User: The target is a pectinesterase inhibitor domain-containing protein from jujube, Ziziphus jujuba, possibly just one domain of it.

Target sequence: MKPISSVSVPIFACLFLTEFHATNARGLIKKACETSLHKGLCVATLKADRDYKGAKLHDLAEIVLKAATSNGTALRKEVEQLLKERTDTSVESALKDCKENYNDAVSQLEKSKQALENKRYNVVNTWVTAAMNDADSCEQGFKEQADKDSTIAQKTFIFGQLCSAVLAVTNKAAAGATVSV

The starting design is a 72-residue helical minibinder: DADEELAELQQALKEMRSLARRARREGSDELIRRLIEVFERAYESFDHPEFRAMLRNTFINLLERVLRRRAR

Computed backbone of the complex, before any changes:
């Protein structure tokens, strides 16, 4: 290729390289999300991060884990904020339980990040599964003790689906590492 | 088909979580036995390795939480 300083690189060559990486990434995202419990959320989450372009399965696992961690952290703050407000006894009890669940879930996702950085995929699966179960506990607590249509219950469902996406993408990354395909 | 398998997996996970939550709350050995039975039936009904791994990992986490509560 000729030096870029003379604008000798055609604009079309740059567009082809960008499109080639984006097309490969879309196919990889479909594979990565294949076993996610909410495929549409998994795909949308990965595409929302520009780092998906040129990413491998391991990088996609890092992207979706980052998204799940950010989502859980925001929900932890929202639950803490709601507990500062006056609520009836049943909603307060449900919020206190969810606060504990989100404290655990965020800690578990942070441990998952360290495990993922070291490519210890089984350890990632263990911690993310625990975070999913914390999300379920919070969601069901609202259905049993408070308003099942609450914003917290709805957001917690989404957080749980993000955790499912982490498991799905991590499992694909683990399979690729063992088979070297 | 794959969407039906995912729906069945989601139902099995939901049932296991419900039983584990009740077992923790009530301290019931019968609910622990039911949790084990639901896991075993679901685990044997799926051939897909990733679905089996999800079931196993969920079951282990739920059972550990139930047993940890009882050790107190």
């Amino acid at each position: 290729m000729k030096p870029i300083s003379s604008v000798s690189v055609p604009i079309f060559a740059c567009l082809f390289l960008t499109e080639f990486h984006a097309t490969n990434a879309r196919g990889l995202i479909k594979k990565a999300c294949e076993t996610s419990l909410h495929k549409g959320l998994c795909v949308a989450t990965l595409k929302a991060d520009r780092d998906y372009k040129g990413a491998k399965l391991h990088d996609l696992a890092e992207i979706v884990l980052k998204a799940a961690t950010s989502n859980g952290t925001a929900l932890r703050k929202e639950v803490e904020q709601l507990l500062k407000e006056r609520t009836d006894t049943s909603v307060e009890s449900a919020l206190k339980d969810c606060k504990e669940n989100y404290n655990d879930a965020v800690s578990q996702l942070e441990k998952s990040k360290q495990a993922l950085e070291n490519k210890r995929y089984n350890v990632v699966n263990t911690w993310v599964t625990a975070a999913m179960n914390d999300a379920d506990s919070c969601e069901q607590g609202f259905k049993e003790q408070a308003d099942k249509d609450s914003t917290i219950a709805q957001k917690t469902f989404i957080f749980g689906q993000l955790c499912s996406a982490v498991l799905a993408v991590t499992n694909k990354a683990a399979a690729g590492a063992t088979v070297s395909v | 088909d794959a969407d039906e398998e995912l729906a069945e997996l989601q139902q099995a996970l939901k049932e296991m979580r419900s039983l584990a939550r009740r077992a923790r709350r009530e301290g019931s050995d019968e609910l622990i036995r039911r949790l084990i039975e639901v896991f075993e039936r679901a685990y044997e009904s799926f051939d897909h390795p990733e679905f089996r791994a999800m079931l196993r990992n969920t079951f282990i986490n739920l059972l550990e939480r139930v047993l940890r509560r009882r050790a107190r």

Where does it sit?

Reply: Its first and third helices lie against a mostly helical, polar site. On the target, T35, L37 and K39 mark one end, N133 lies near the middle, and D134, D136 and E144 supply negative charge. All structures and outcomes here are computed, and no experiment supports them.

User: What does the binder mutation Q10M do?

Reply: Q10, in helix 1, rests against the target's L37 and hydrogen-bonds to its backbone. The mutant ranks worse. It has no reliable modelled placement, perhaps because methionine cannot donate that hydrogen bond.

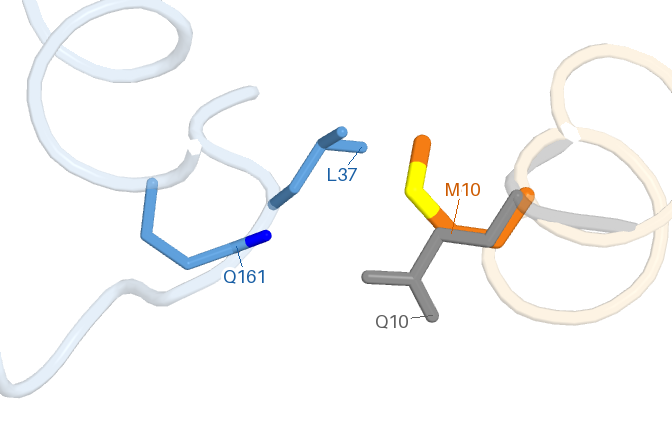
Q10M is overlaid on the earlier pose near L37 and Q161, with the old side chain gray, the new one orange and target residues blue. In every panel, a dashed line is a polar contact in that particular model; only those that persist from model to model count as bonds in the text.

User: What about R17S, R21N, L62Q and R65S together?

Reply: In helix 1, R17 touches the target's N133 and D136, while R21 forms salt bridges with D136 and E144. In helix 3, L62 leans on N133 and R65 pairs with D134. This mutant is predicted to bind more weakly. Its position is uncertain, and stripping arginines from an acidic interface is a plausible cause, though no single mutation can be blamed.

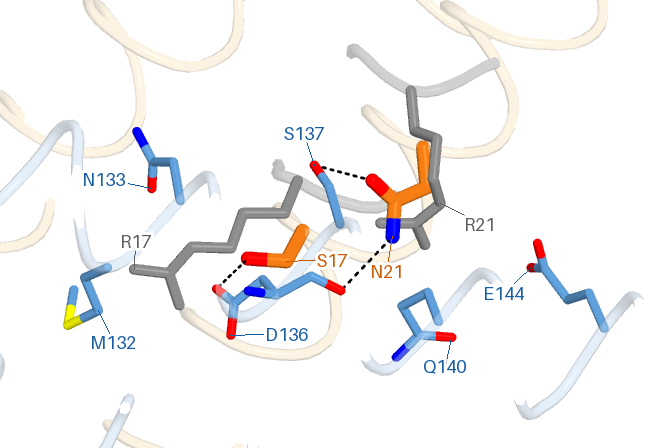
R17S and R21N are shown by the target's N133, D136, Q140 and E144.

User: And N61T?

Reply: N61, in helix 3, sits against the target's A130 and hydrogen-bonds to N133. Threonine ranks worse, leaving no trustworthy arrangement to inspect. It may lack the reach for that bond, and its branched shape suits helices poorly.

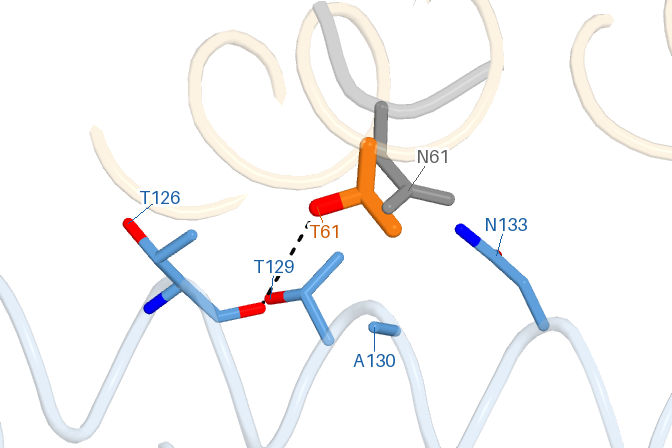
N61T is shown near the target's T129, A130 and N133.

User: How does Q10K fare?

Reply: It replaces the glutamine that holds the target's L37. The mutant is predicted to bind more tightly and becomes the best design so far. Lysine keeps both the packing and the backbone hydrogen bond, while the binder's N57 gains contact with the target's T129. Unlike methionine, lysine ends in a donor, and its charge may strengthen the bond.

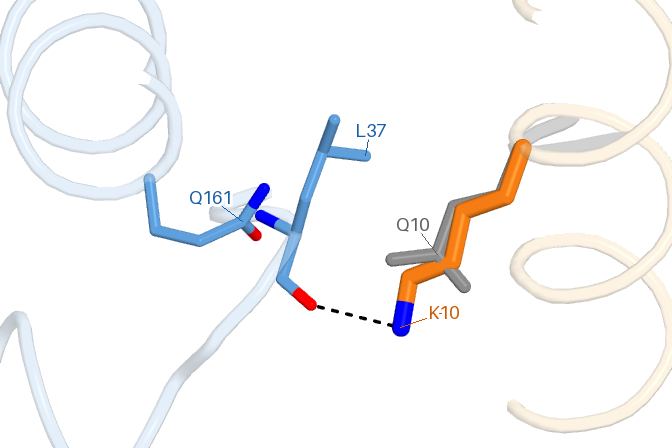
Q10K is shown beside the target's L37 and Q161.

User: What happens with E50H?

Reply: E50, in helix 3, touches the target's T35 and N171 and forms a salt bridge with K172. The mutant ranks worse, so E50 stays. Histidine hydrogen-bonds to T35 and N171 and reaches L167, but here that apparently fails to repay the lost salt bridge.

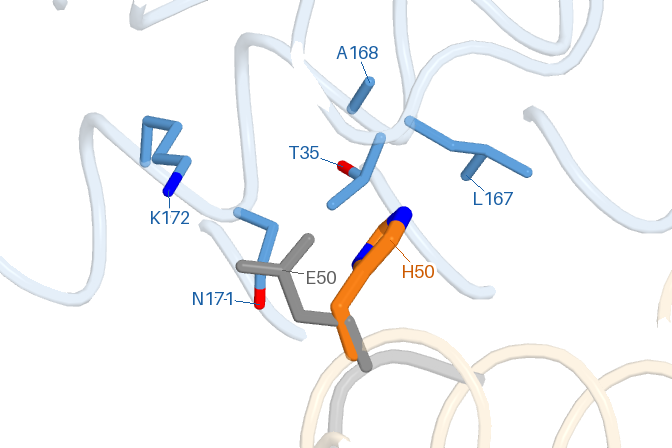
E50H is shown among the target's T35, L167, N171 and K172.

User: And A53R with R65K?

Reply: Both are in helix 3. A53 has no lasting contact, while R65 bonds to the target's D134 and the backbone of A130. The pair ranks better and is carried forward. R53 reaches the target's N125 and hydrogen-bonds to N171, and K65 keeps the D134 salt bridge but loses the backbone bond. The longer reach at 53 may help, but neither mutation is tested alone.

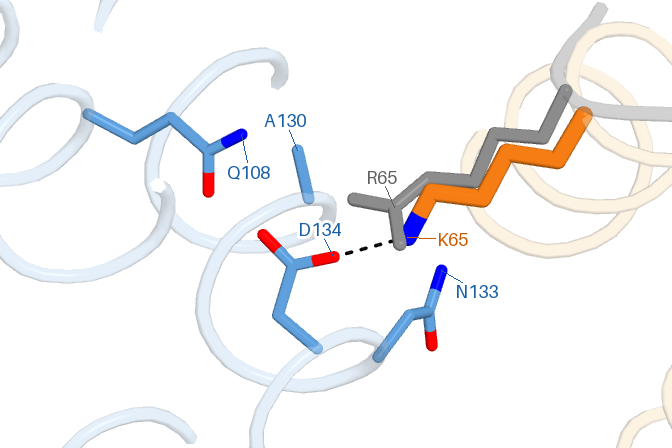
R65K is shown near the target's A130, N133 and D134.

User: What about K10E, R21A, E50Q and F51W?

Reply: K10 holds the target's L37, R21 pairs with D136 and E144, E50 pairs with K172, and F51 rests on T35. Predicted binding is far weaker, with no dependable fit. Losing a donor and the salt bridges while adding bulk at 51 could all contribute.

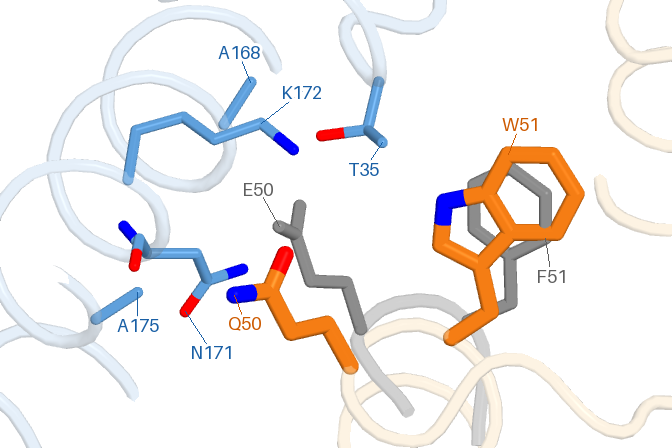
E50Q and F51W are overlaid on the earlier pose near the target's T35, N171 and K172.

User: And K10I, R21K, E50P and L62N?

Reply: K10, R21 and E50 have those same partners, and L62 lies against the target's N133. This set ranks far worse and has no clear placement. Isoleucine cannot make lysine's hydrogen bond, and proline gives up the salt bridge and may disturb the helix, though the effects cannot be separated.

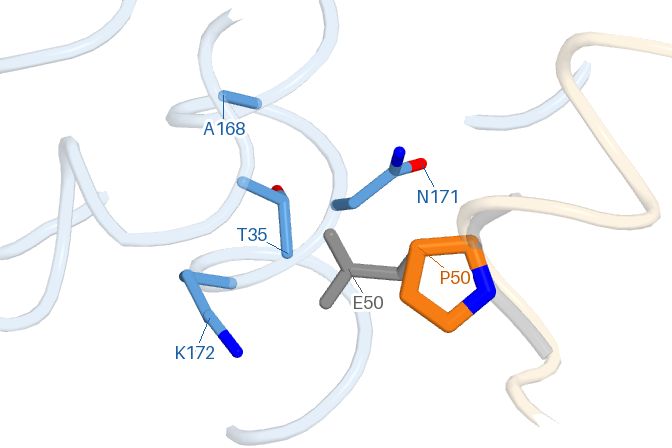
E50P is overlaid on the earlier pose near the target's T35, N171 and K172.

User: How about A2L, L6R, E50H and N61H?

Reply: In helix 1, A2 makes no regular contact and L6 only grazes the target's loop around L37. E50 pairs with the target's K172, and N61 touches A130 and N133. The mutant ranks better, making it the best design so far.

L2 now rests on the target's E34, and R6 hydrogen-bonds to the backbone of E34 and S36, despite the like charge of K39 nearby. H50 lies against T35, L167 and N171, and H61 hydrogen-bonds to D134. Elsewhere, the binder's R17 gains a salt bridge with D136, and its M54 meets L37 and M132. Since E50H ranks worse alone, its companions may offset it or change its surroundings.

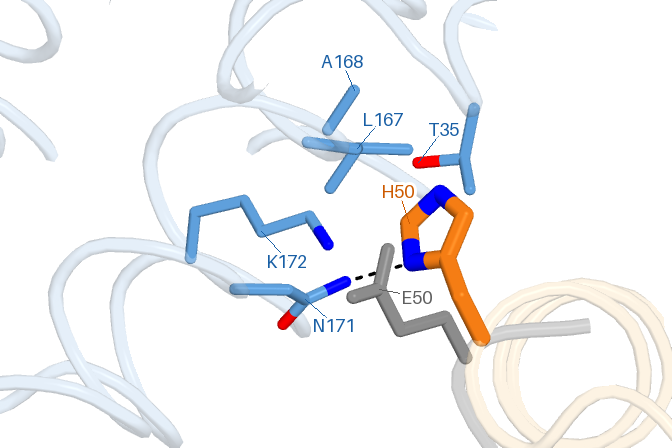
E50H is shown with the target's T35, L167, N171 and K172.

User: What does T58D do?

Reply: T58, in helix 3, hydrogen-bonds to the target's N133. With aspartate, the design is predicted to bind far more weakly, and its placement is unreliable. A negative charge is probably costly in the middle of an interface so near the target's D134 and D136.

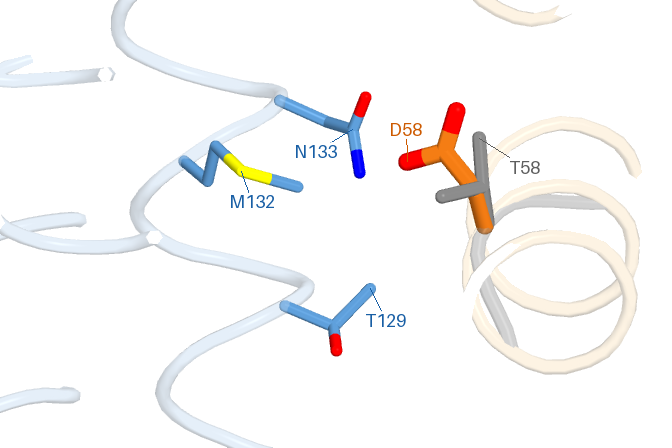
T58D is overlaid on the earlier pose near the target's T129, M132 and N133.

User: And H50F?

Reply: H50 packs against the target's T35, L167 and N171. The ranking is about the same, so histidine stays. Phenylalanine keeps those contacts and adds A168, while the binder's M54 loses L37. Either ring seems able to cover this patch.

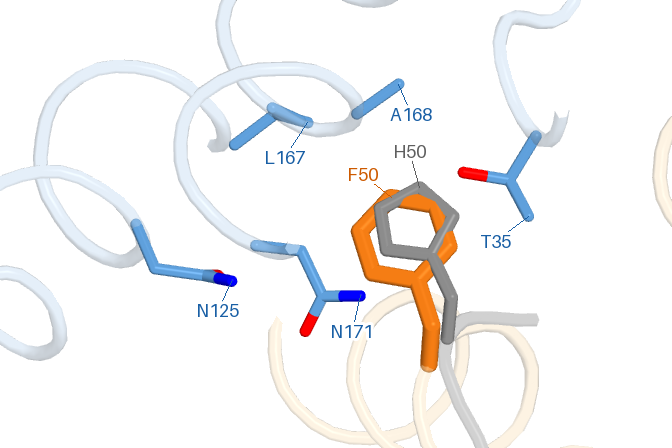
H50F is shown by the target's T35, L167, A168 and N171.

User: What about R17V?

Reply: R17 hydrogen-bonds to the target's N133 and forms a salt bridge with D136. The mutant is predicted to bind more tightly and is kept. Valine nestles against N133, D136, S137 and Q140. The backbone of the binder's K14 gains a hydrogen bond to Q140 and R21 meets S137, although H61 loses its packing on N133. A compact side chain may let helix 1 settle closer, outweighing the salt bridge.

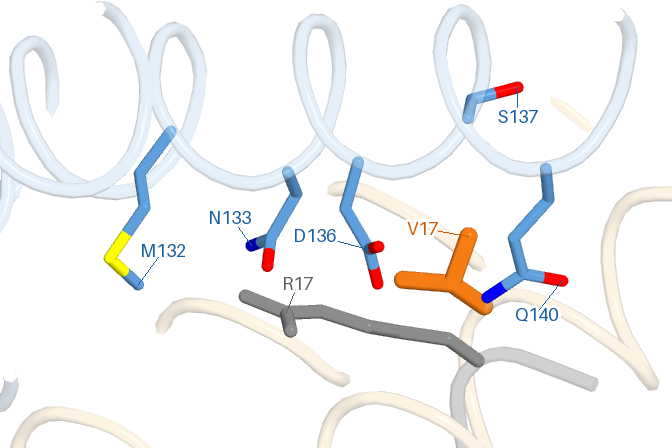
R17V is shown among the target's N133, D136, S137 and Q140.

User: And F59V?

Reply: F59, in helix 3, has no persistent contact with the target. Valine ranks better and is carried forward. It makes no lasting contact either, but the binder's R24 pairs with the target's E100, and H61 regains N133. The effect is presumably indirect, perhaps through the binder's own packing.

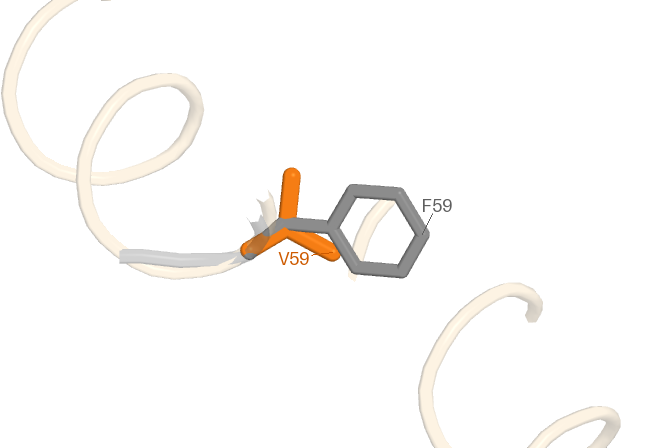
F59V is shown with no target residue close enough to draw.

User: How does E8I fare?

Reply: E8, in helix 1, also lacks a steady partner on the target. Predicted binding is essentially unchanged, and E8 stays. Isoleucine likewise stays clear, while the backbone of the binder's S18 bonds to the target's Q140 and R24 loses E100. Those shifts may simply cancel.

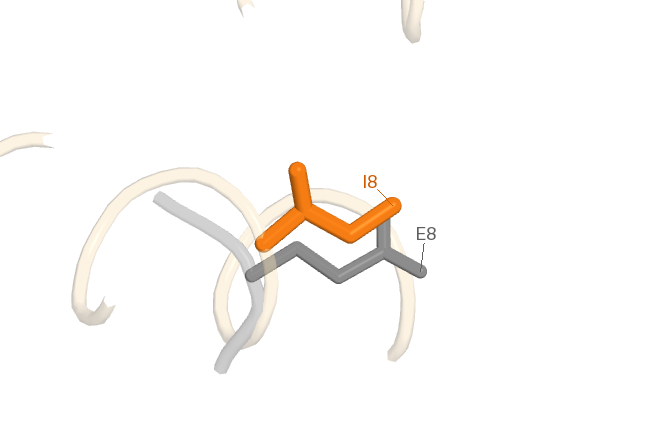
E8I is shown with no target residue within drawing range.

User: What about E37R, M54I, T58S and V66I?

Reply: The binder's E37, in helix 2, and V66, in helix 3, make no sustained contact. M54 touches the target's L37, M132 and L167, and T58 both packs against and hydrogen-bonds to N133. The combination ranks better and becomes the best design so far.

I54 keeps only L167, S58 keeps the hydrogen bond, and R37 and I66 remain off the interface. The binder's H50 gains a hydrogen bond to the target's T35. These contacts do not clearly explain the gain or single out a mutation.

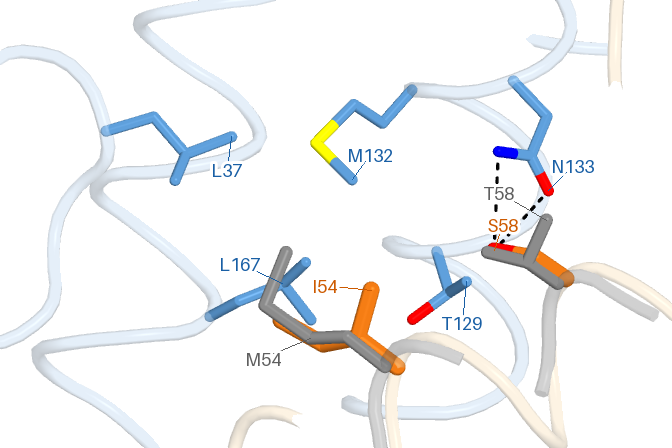
M54I and T58S are shown near the target's L37, M132, N133 and L167.

User: And V17K?

Reply: V17 fits against the target's N133, D136, S137 and Q140. Lysine ranks far worse. Like the original arginine, it bonds to N133 and D136, but the binder's K14 loses Q140 and R21 loses S137. This supports the inference that a long side chain here keeps the helix from seating closely, even with a favorable charge.

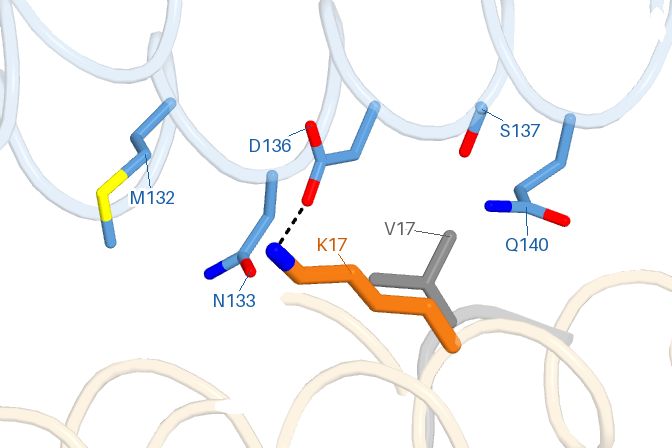
V17K is shown by the target's N133, D136, S137 and Q140.

User: What does R6I do?

Reply: R6 hydrogen-bonds to the backbone of the target's E34 and lies against L37 and K39. The mutant ranks about level, so R6 stays. Isoleucine packs on T35 and L37, and the binder's D3 pairs with K39, while R21 loses a salt bridge with D97 and H50 its bond to T35. Packing and relief from charge repulsion may balance the lost bonds.

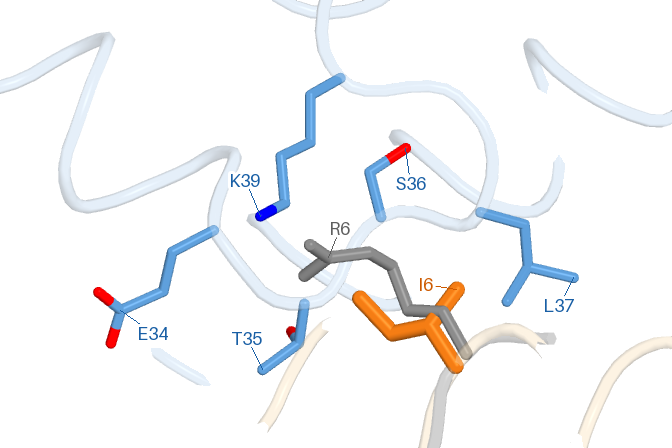
R6I is shown by the target's E34, T35, S36, L37 and K39.

User: Which design is best overall?

Reply: The one carrying A2L, L6R, Q10K, R17V, E37R, E50H, A53R, M54I, T58S, F59V, N61H, R65K and V66I. It ranks far better than the start, and its interface is predicted with confidence.

Its sequence is: DLDEERAELKQALKEMVSLARRARREGSDELIRRLIRVFERAYESFDHPHFRRILRNSVIHLLEKILRRRAR

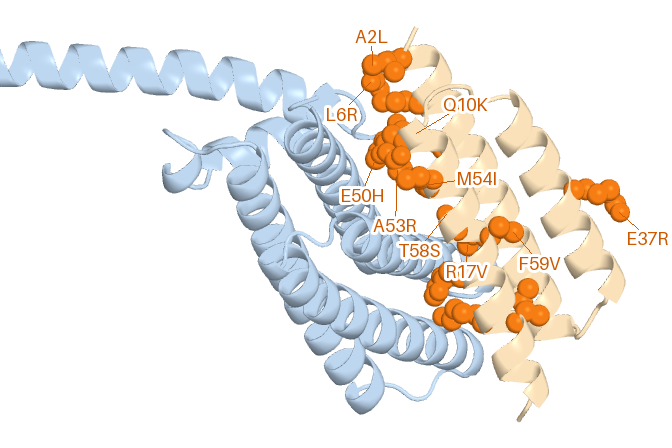
The whole final complex is shown with the target pale blue, the binder pale orange and side chains that differ from the start as orange spheres.

User: So what does this target want from a binder?

Reply: On helix 1, the predictions favor a long hydrogen-bond donor such as lysine at 10 for the target's L37 backbone, and a compact valine at 17 against N133, D136, S137 and Q140. Arginine at 21 reaches the target's D97 and E144, though it is never changed alone. Position 6 accepts arginine or isoleucine.

On helix 3, the favored design has a small, neutral hydroxyl at 58 for the target's N133, histidine at 61 for D134, and lysine at 65 for D104 and D134. Either histidine or phenylalanine serves at 50, with F51, R53 and I54 helping cover the target's T35, N171 and L167. Most of these choices arrive in groups, so their individual worth is less certain. Away from the interface, valine is preferred to phenylalanine at 59.

The predictions argue against methionine at 10, long basic side chains at 17, aspartate at 58, threonine at 61, and histidine at 50 without supporting mutations. Even on this acidic surface, they favor positive charge only where there appears to be room for it.